User: What surface does this antibody Fv cover on its target, an RNA-binding protein from Bacillota?

Target, possibly one domain of the protein: MIRPGSIVRPTAGQDQDRYFVVQSVEGCWVQLSDGRKRKLEHPKRKKLCHIQETGAVLEAAVTTNKQLRKALNSLGFVRTR

Starting antibody: VH: QVQLVQSGAEVKKPGSSVKVSCKASGGSLNKFIISWVRQAPGQGLEWMGWILSLVSLVNYAQKFQGRVIITADESSNTAYMELNSLKSEDTAVYYCAKRDIEYDDDFVYPSEDDKIIWGQGTMVTVSS VL: DIVLTQTPLSLPVSLGDQASISCRSSQSLLNSDGNTYFHWYLQKPGQSPKLLIYKVSNRFSGVPDRFSGSGSGTDFTLKISRVEAEDLGVYFCSQIGPEFRITFGAGTKLELK

Predicted structure:
């Protein structure tokens, strides 16, 4: 179940293959941030059907864009070619 | 030299919950990834999830998502794994294991030697 | 998730034999940093798994040089040049993949004929 703190990936578009944290869920819409282009203070709105859930969750509220980037980069550290 | 010491064996009834502890000594918990792995009698190893407390990140295996809660308490240097709605199939030895991390401003990554150290295991038996 | 397939599942040997255990992954394990996070463990009865070989071919501290690991991409091999009694047990391959997700092979039981 996608909820605030869930880490997701867009299924298409220029943000594809990047990790985002869900800041909020409202109906069929989510607010996404990655601490880079989609900063915490200016999240991107996406439809639920355009994202996929990972198994990862941020258990504490993220306070800074730097902390968010560091957390999301950790998931992207190990990747196959 | 880091050691991981787990809580003692438990006998549980179906439908109950268990919370296994994993106390680290010789190093700070927030410098590790702590993974939880179980092994049913005579069976292989199953990864349940891990916690990277430095960045408050938890990752769950799909099989256990919704039933397992992995947490850490930095003040006691202890990680926890709680498994809910126990069934007889959950009878297993539960292990914690650590690997060291390194980090810079933007990244968290495994240490150069990528050493993995296991706790001693905790037998959890689910029976009526 | 990445599936690791070990063969054989049971390997009967005599002491002094050479033994070879294979592990094949469902996809390449080569990471973008050039490393391959693929490991071998030995588990003896009543004990936790012990790291034997890390990152394909590196022997962990205290592991005898009769153990060697090799492979790349999807195919990996553990060899024991001369099996000793202390080598008996179950061998597991393991990998750490994208998102630090971990999987294990089913294990290979090295046992006396």
């Amino acid at each position: 179940m996608i909820r605030p703190g869930s880490i997701v990936r867009p299924t298409a578009g220029q943000d594809q293959d990047r990790y985002f944290v869900v800041q909020s869920v409202e109906g069929c819409w989510v607010q996404l941030s990655d601490g880079r282009k989609r900063k915490l203070e200016h999240p991107k709105r996406k439809k639920l059907c355009h994202i996929q859930e990972t198994g990862a969750v941020l258990e504490a509220a993220v306070t800074t864009n730097k902390q968010l980037r560091k957390a999301l980069n950790s998931l992207g550290f190990v990747r196959t070619r | 030299q880091v050691q991981l010491v787990q809580s003692g064996a438990e006998v549980k009834k179906p439908g109950s919950s268990v919370k296994v502890s994993c106390k680290a000594s010789g190093g700070s918990l927030n410098k590790f990834i702590i993974s939880w792995v179980r092994q049913a009698p005579g069976q292989g190893l199953e990864w349940m999830g891990w916690i990277l407390s430095l960045v408050s990140l938890v990752n769950y295996a799909q099989k256990f998502q919704g039933r397992v809660i992995i947490t850490a308490d930095e003040s006691s240097n202890t990680a926890y794994m709680e498994l809910n709605s126990l069934k007889s199939e959950d009878t297993a030895v539960y292990y914690c294991a650590k690997r060291d991390i390194e980090y810079d401003d933007d990244f968290v990554y495994p240490s150069e030697d990528d050493k993995i150290i296991w706790g001693q295991g905790t037998m959890v038996t689910v029976s009526s | 998730d990445i599936v690791l397939t070990q063969t054989p599942l049971s390997l009967p040997v005599s002491l002094g034999d050479q033994a070879s255990i294979s592990c094949r992954s469902s996809q390449s394990l080569l990471n973008s940093d050039g490393n391959t996070y693929f490991h071998w463990y030995l588990q003896k009865p009543g004990q936790s798994p012990k790291l034997l070989i890390y990152k394909v071919s590196n022997r962990f501290s205290g592991v005898p040089d009769r153990f060697s690991g090799s492979g790349s991409g999807t195919d990996f091999t553990l060899k024991i040049s001369r099996v000793e009694a202390e080598d008996l047990g179950v061998y597991f391959c393991s990998q750490i993949g994208p998102e630090f997700r971990i999987t294990f092979g089913a294990g290979t039981k090295l046992e006396l004929k």

Model: It covers a strand around target Val57, a helical stretch from Lys66 to Leu75, the following loop with Phe77 and Val78, and Tyr19. The heavy chain (HC) pairs its CDR-H2 backbone with the strand and lays CDR-H3 against the helix, while the light chain (LC) mainly meets the loop and Tyr19.

All structures and binding effects here are computed, and only experiments could confirm them. Numbering runs sequentially along each chain, and antibody residues carry HC or LC.

User: Is HC Val58Thr harmful or helpful?

Model: Harmful, the predictions suggest. HC Val58 makes a backbone hydrogen bond with target Val57 and rests against Glu59. Threonine keeps both contacts and adds hydrogen bonds to both residues. These may not repay the cost of taking its hydroxyl out of water.

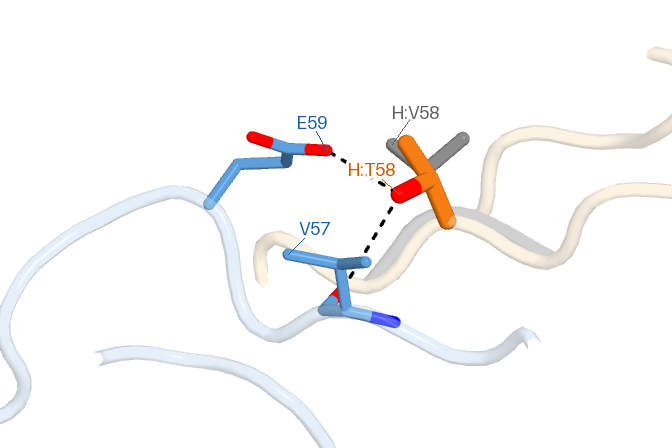
HC Val58Thr beside target Val57 and Glu59, with the old side chain gray, the new one orange and target residues blue. The close-ups each come from a single predicted structure, whose polar contacts are dashed; the description keeps to bonds found in a majority of the models.

User: Will the target be bound less tightly after LC Arg101Tyr?

Model: Yes, weaker binding is predicted. This CDR-L3 arginine only grazes target Gly55, and tyrosine finds no lasting contact. Nearby LC Glu99 loses its contact with target Thr54 and its backbone hydrogen bond with Leu75, so the harm may be indirect.

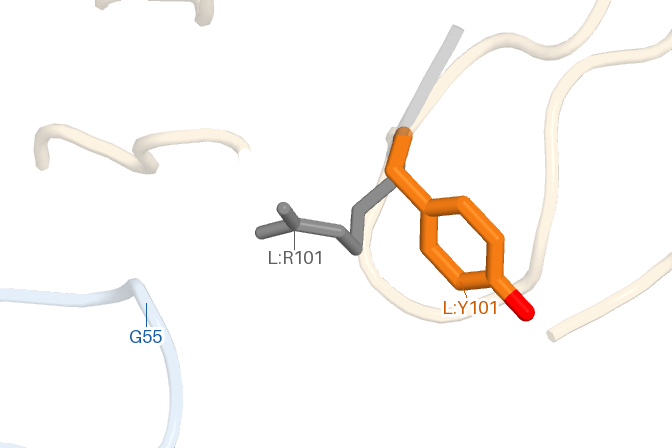
LC Arg101Tyr with target Gly55.

User: If the LC Glu99Asn mutant were built, would it beat the parent sequence?

Model: Probably not; it is expected to fall short. The CDR-L3 glutamate lies against target Tyr19, Thr54 and Leu75, hydrogen bonding to Tyr19 and, backbone to backbone, to Leu75. The shorter asparagine merely brushes Leu75, and the lost contacts may explain the drop.

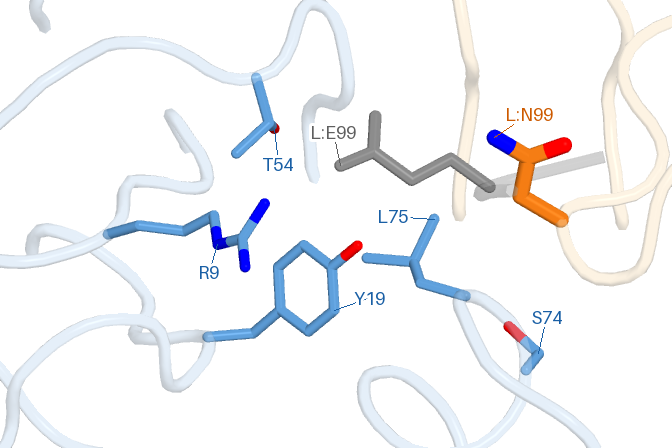
LC Glu99Asn with target Tyr19, Thr54 and Leu75.

User: Should I prioritize HC Leu54Ala when choosing binders to make?

Model: No particular reason; predicted binding is about unchanged. Neither residue at this CDR-H2 position holds a contact with the target, so the larger side chain seems dispensable. The starting antibody remains the parent sequence.

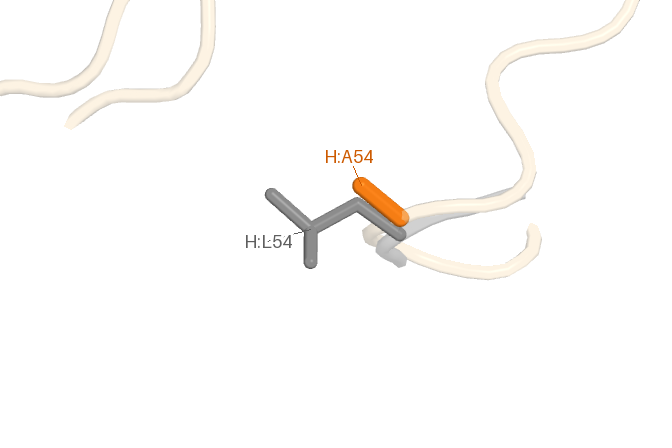
HC Leu54Ala, with no target residue near enough to draw.

User: Does LC Ser28Pro hurt or help?

Model: Neither, as modelled. The CDR-L1 serine skims target Thr80, and proline gives up that marginal contact. Elsewhere, HC Tyr60 gains contact with target Val57, while LC Glu99 loses target Thr54.

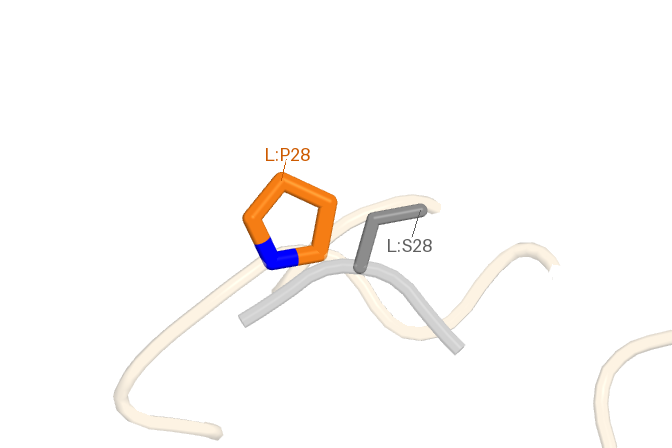
LC Ser28Pro, with no target residue close enough to show.

User: Does HC Leu52Ser loosen the hold on the target?

Model: No, the computed hold is about as tight. This CDR-H2 leucine scarcely reaches target Ser74, and serine has no stable partner. Contacts from HC Ser56 to target Ala60 and LC Glu99 to target Thr54 also disappear without evident cost.

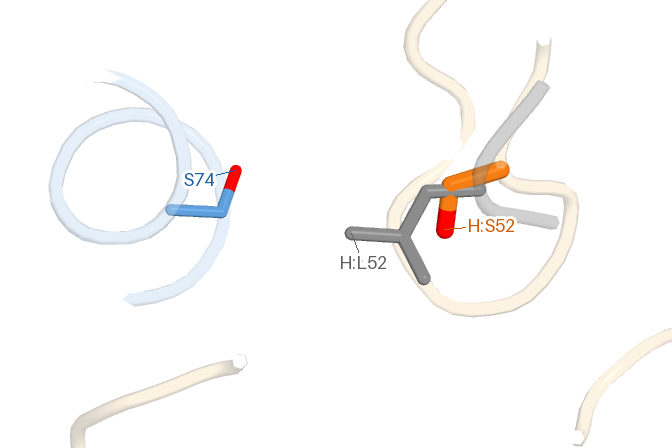
HC Leu52Ser near target Ser74.

User: Would an HC Val108Ile mutant outbind the parent sequence?

Model: Probably not; they are predicted to be even. Both side chains lean on target Lys70 from CDR-H3, although HC Val55 loses its own contact with that lysine in the mutant. The extra carbon brings no apparent benefit.

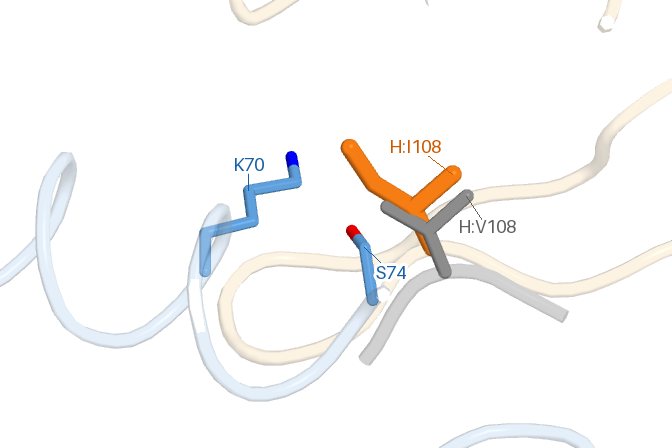
HC Val108Ile with target Lys70 and Ser74.

User: Does HC Tyr109Lys deserve priority?

Model: Yes; predicted binding rises, and this mutant becomes the parent sequence. Tyrosine and lysine both sit against target Phe77 from CDR-H3, while HC Val108 loses contact with target Lys70. Lysine can offer an aromatic ring both a hydrocarbon stem and a positive charge, but the contacts alone do not explain the gain.

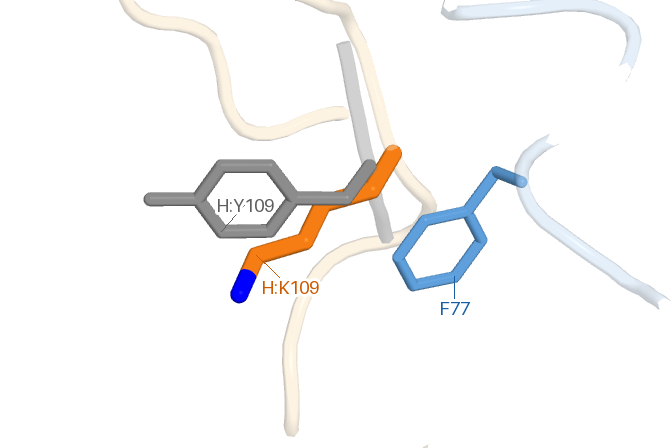
HC Tyr109Lys beside target Phe77.

User: Is HC Asp106Glu harmful or helpful?

Model: Neither, by prediction. Both acids hydrogen bond to target Asn73 through the CDR-H3 backbone, which probably makes side-chain length unimportant. A new backbone bond between LC Leu30 and target Arg81 brings no clear advantage.

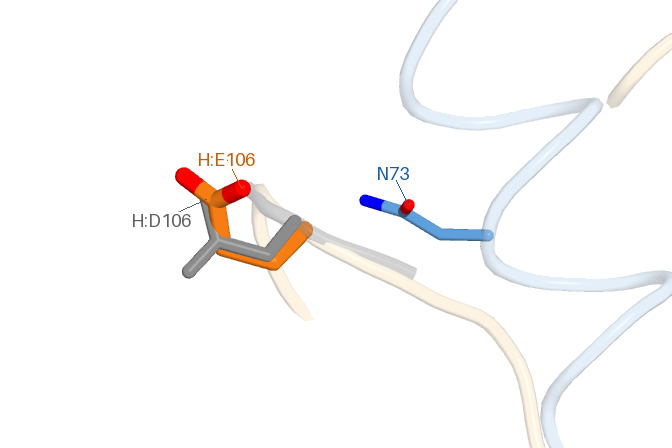
HC Asp106Glu with target Asn73.

User: Will binding be weaker after HC Asp105Glu?

Model: No, it is expected to stay level. The CDR-H3 aspartate forms a salt bridge with target Lys66, whereas glutamate only brushes Lys66 and Lys70. That bridge may contribute little, as is common for charge pairs exposed to water.

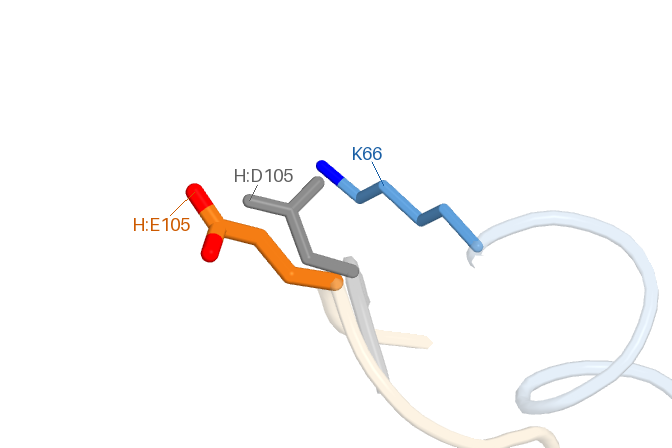
HC Asp105Glu with target Lys66.

User: Assuming HC Val55Lys were built, would it beat the parent sequence?

Model: No, it is predicted to fall far short. The CDR-H2 valine nestles against Lys70 and Ala71 on the target helix, while lysine makes only glancing contacts with target Leu58, Lys70 and Ser74. HC Asp105 also loses its salt bridge, and HC Asp106 its backbone bond to target Asn73. A long, positive side chain probably fits poorly in a snug site beside another lysine.

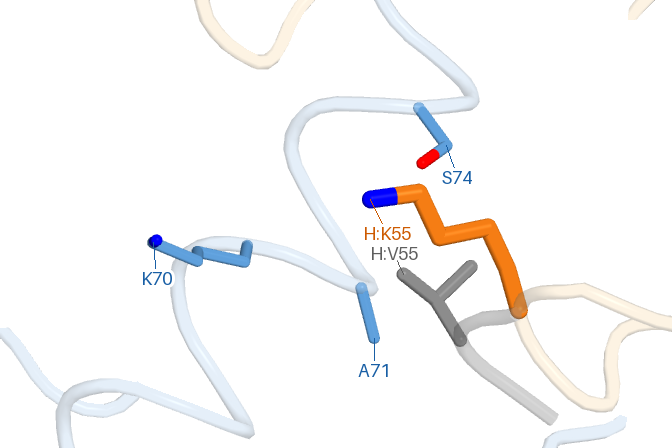
HC Val55Lys with target Lys70, Ala71 and Ser74.

User: Should LC Glu99Trp be high on my list?

Model: No, move it down; computed binding falls. In the current parent sequence, the glutamate forms a salt bridge with target Arg9. Tryptophan touches Arg9, Tyr19, Thr54 and Leu75 and still hydrogen bonds to Tyr19, but cannot pair charges. The HC Asp105 salt bridge and the LC Asn31 contact with target Val78 also go, so its bulk may disturb the wider fit.

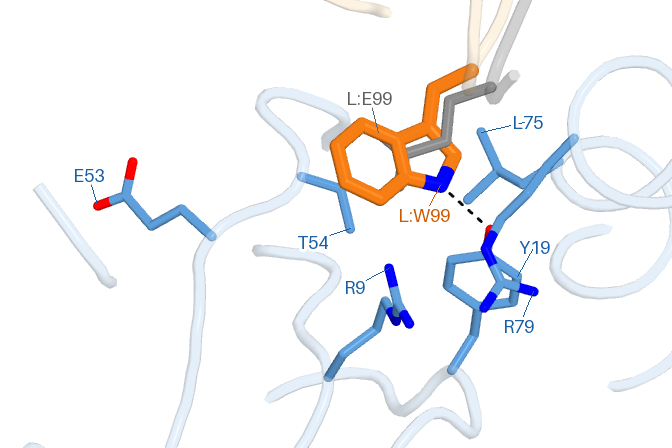
LC Glu99Trp with target Arg9, Tyr19, Thr54 and Leu75.

User: Is LC Tyr37His a help or a hindrance?

Model: Neither, as computed. The CDR-L1 tyrosine rests against target Val78, which the smaller histidine hardly reaches. That contact appears to matter little here.

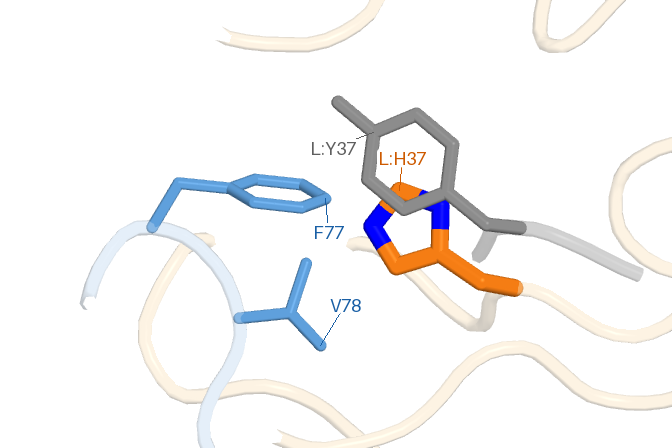
LC Tyr37His near target Phe77 and Val78.

User: Will the target be held less tightly after LC Phe100Arg?

Model: No, more tightly in the prediction, so this mutation joins HC Tyr109Lys in the parent sequence. The CDR-L3 phenylalanine lies against target Phe77 and Val78. Arginine keeps the Phe77 contact and hydrogen bonds to the backbone of target Ser74 and Gly76. Carbonyl oxygens near a helix end suit a positive hydrogen bond donor, which plausibly explains the gain.

The neighbors rearrange too: target Phe77 trades HC Lys109 and HC Pro110 for LC Asn31, and target Val78 trades LC Asn31 for HC Phe107.

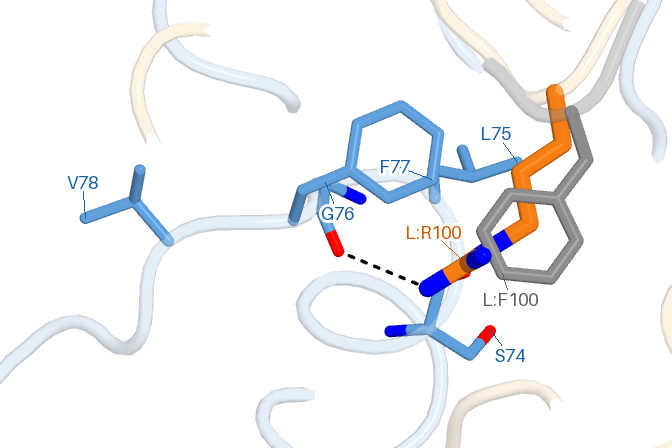
LC Phe100Arg with target Ser74 through Val78.

User: Would LC Pro98Glu, if built, outperform this parent sequence?

Model: Probably not; modelled binding is about equal. The CDR-L3 proline has no persistent target contact at this stage, and glutamate only skims target Arg9 and Tyr19, without a salt bridge. Gains elsewhere, including a hydrogen bond from HC Gln65 to target Glu53, do not tip the balance.

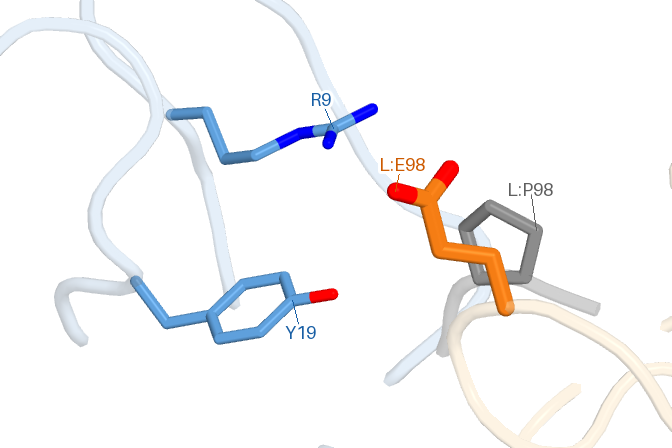
LC Pro98Glu near target Arg9 and Tyr19.

User: Should I prioritize HC Asp106Gln?

Model: No particular reason; expected binding stays much the same. The aspartate now has a salt bridge with target Arg79, which glutamine loses while keeping the backbone bond to Asn73. LC Arg100 also loses its bond to target Gly76, but new hydrogen bonds elsewhere may compensate.

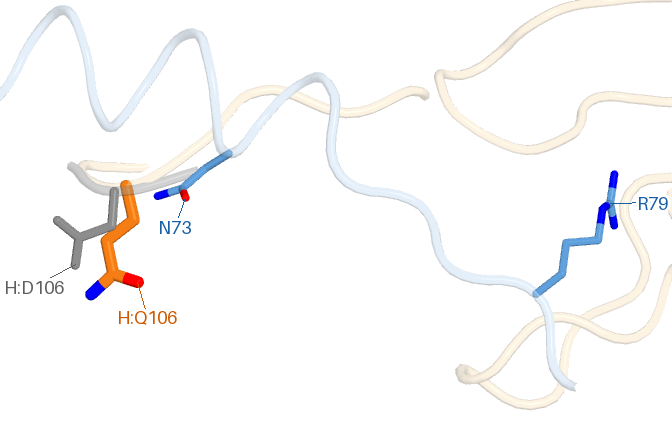
HC Asp106Gln with target Asn73 and Arg79.

User: Is LC Glu99Gly harmful or helpful?

Model: Helpful, according to the prediction, and it is carried forward. Glutamate's salt bridge with target Arg9 and its contacts with Tyr19 and Thr54 give way to a hydrogen bond from the glycine backbone to Tyr19. These contacts do not explain the improvement. Glycine may permit a loop shape beside LC Arg100 that larger residues resist, though asparagine and tryptophan are only tested beside LC Phe100.

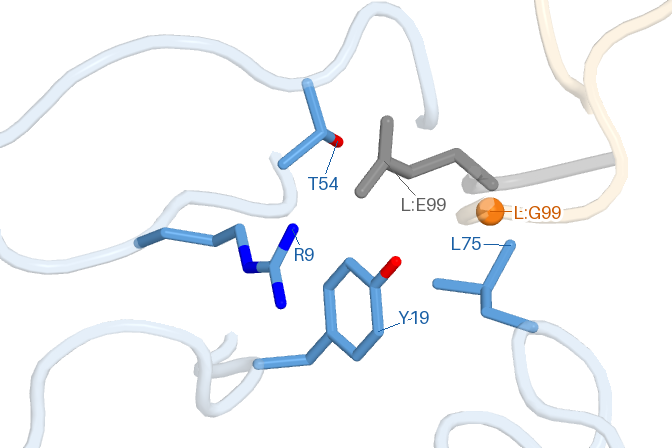
LC Glu99Gly with target Arg9, Tyr19, Thr54 and Leu75.

User: Which design comes out best overall?

Model: The one combining HC Tyr109Lys with LC Glu99Gly/Phe100Arg. It is predicted to bind far better than the start, with a confidently modelled interface.

Its sequence: VH: QVQLVQSGAEVKKPGSSVKVSCKASGGSLNKFIISWVRQAPGQGLEWMGWILSLVSLVNYAQKFQGRVIITADESSNTAYMELNSLKSEDTAVYYCAKRDIEYDDDFVKPSEDDKIIWGQGTMVTVSS VL: DIVLTQTPLSLPVSLGDQASISCRSSQSLLNSDGNTYFHWYLQKPGQSPKLLIYKVSNRFSGVPDRFSGSGSGTDFTLKISRVEAEDLGVYFCSQIGPGRRITFGAGTKLELK

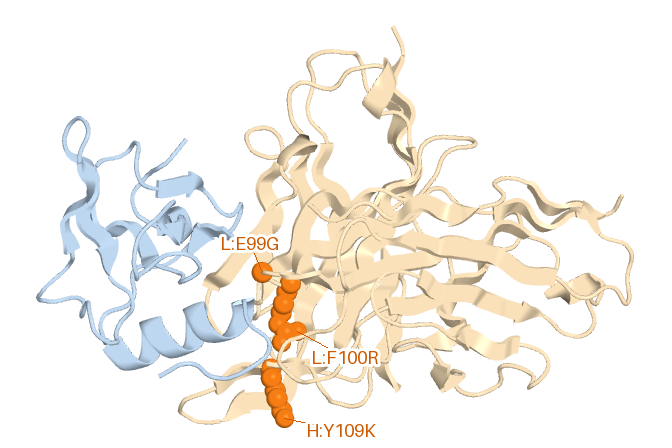
The final complex, with the target pale blue, the binder pale orange and side chains that differ from the start as orange spheres.

User: What does this target want from a binder?

Model: The predictions favor backbone pairing from HC Ser56, HC Val58 and HC Tyr60 along target Gly55 to Glu59, with hydrophobic HC Trp50 and HC Leu57 against target Leu75. Against the target helix, they favor a compact nonpolar residue at HC 55, while CDR-H3 supplies backbone hydrogen bonds and tolerates conservative changes at HC 105, 106 and 108.

At the helix end, they favor arginine at LC 100 to bond with the target backbone and, along with CDR-L1, cover target Phe77. Beside that arginine, glycine is preferred at LC 99. Lysine is preferred to tyrosine at HC 109, although it has no lasting target contact in the final complex.

They argue most strongly against lysine at HC 55, and also against threonine at HC 58, tyrosine at LC 101, and asparagine or tryptophan at LC 99. Extra contacts alone do not reliably improve predicted binding.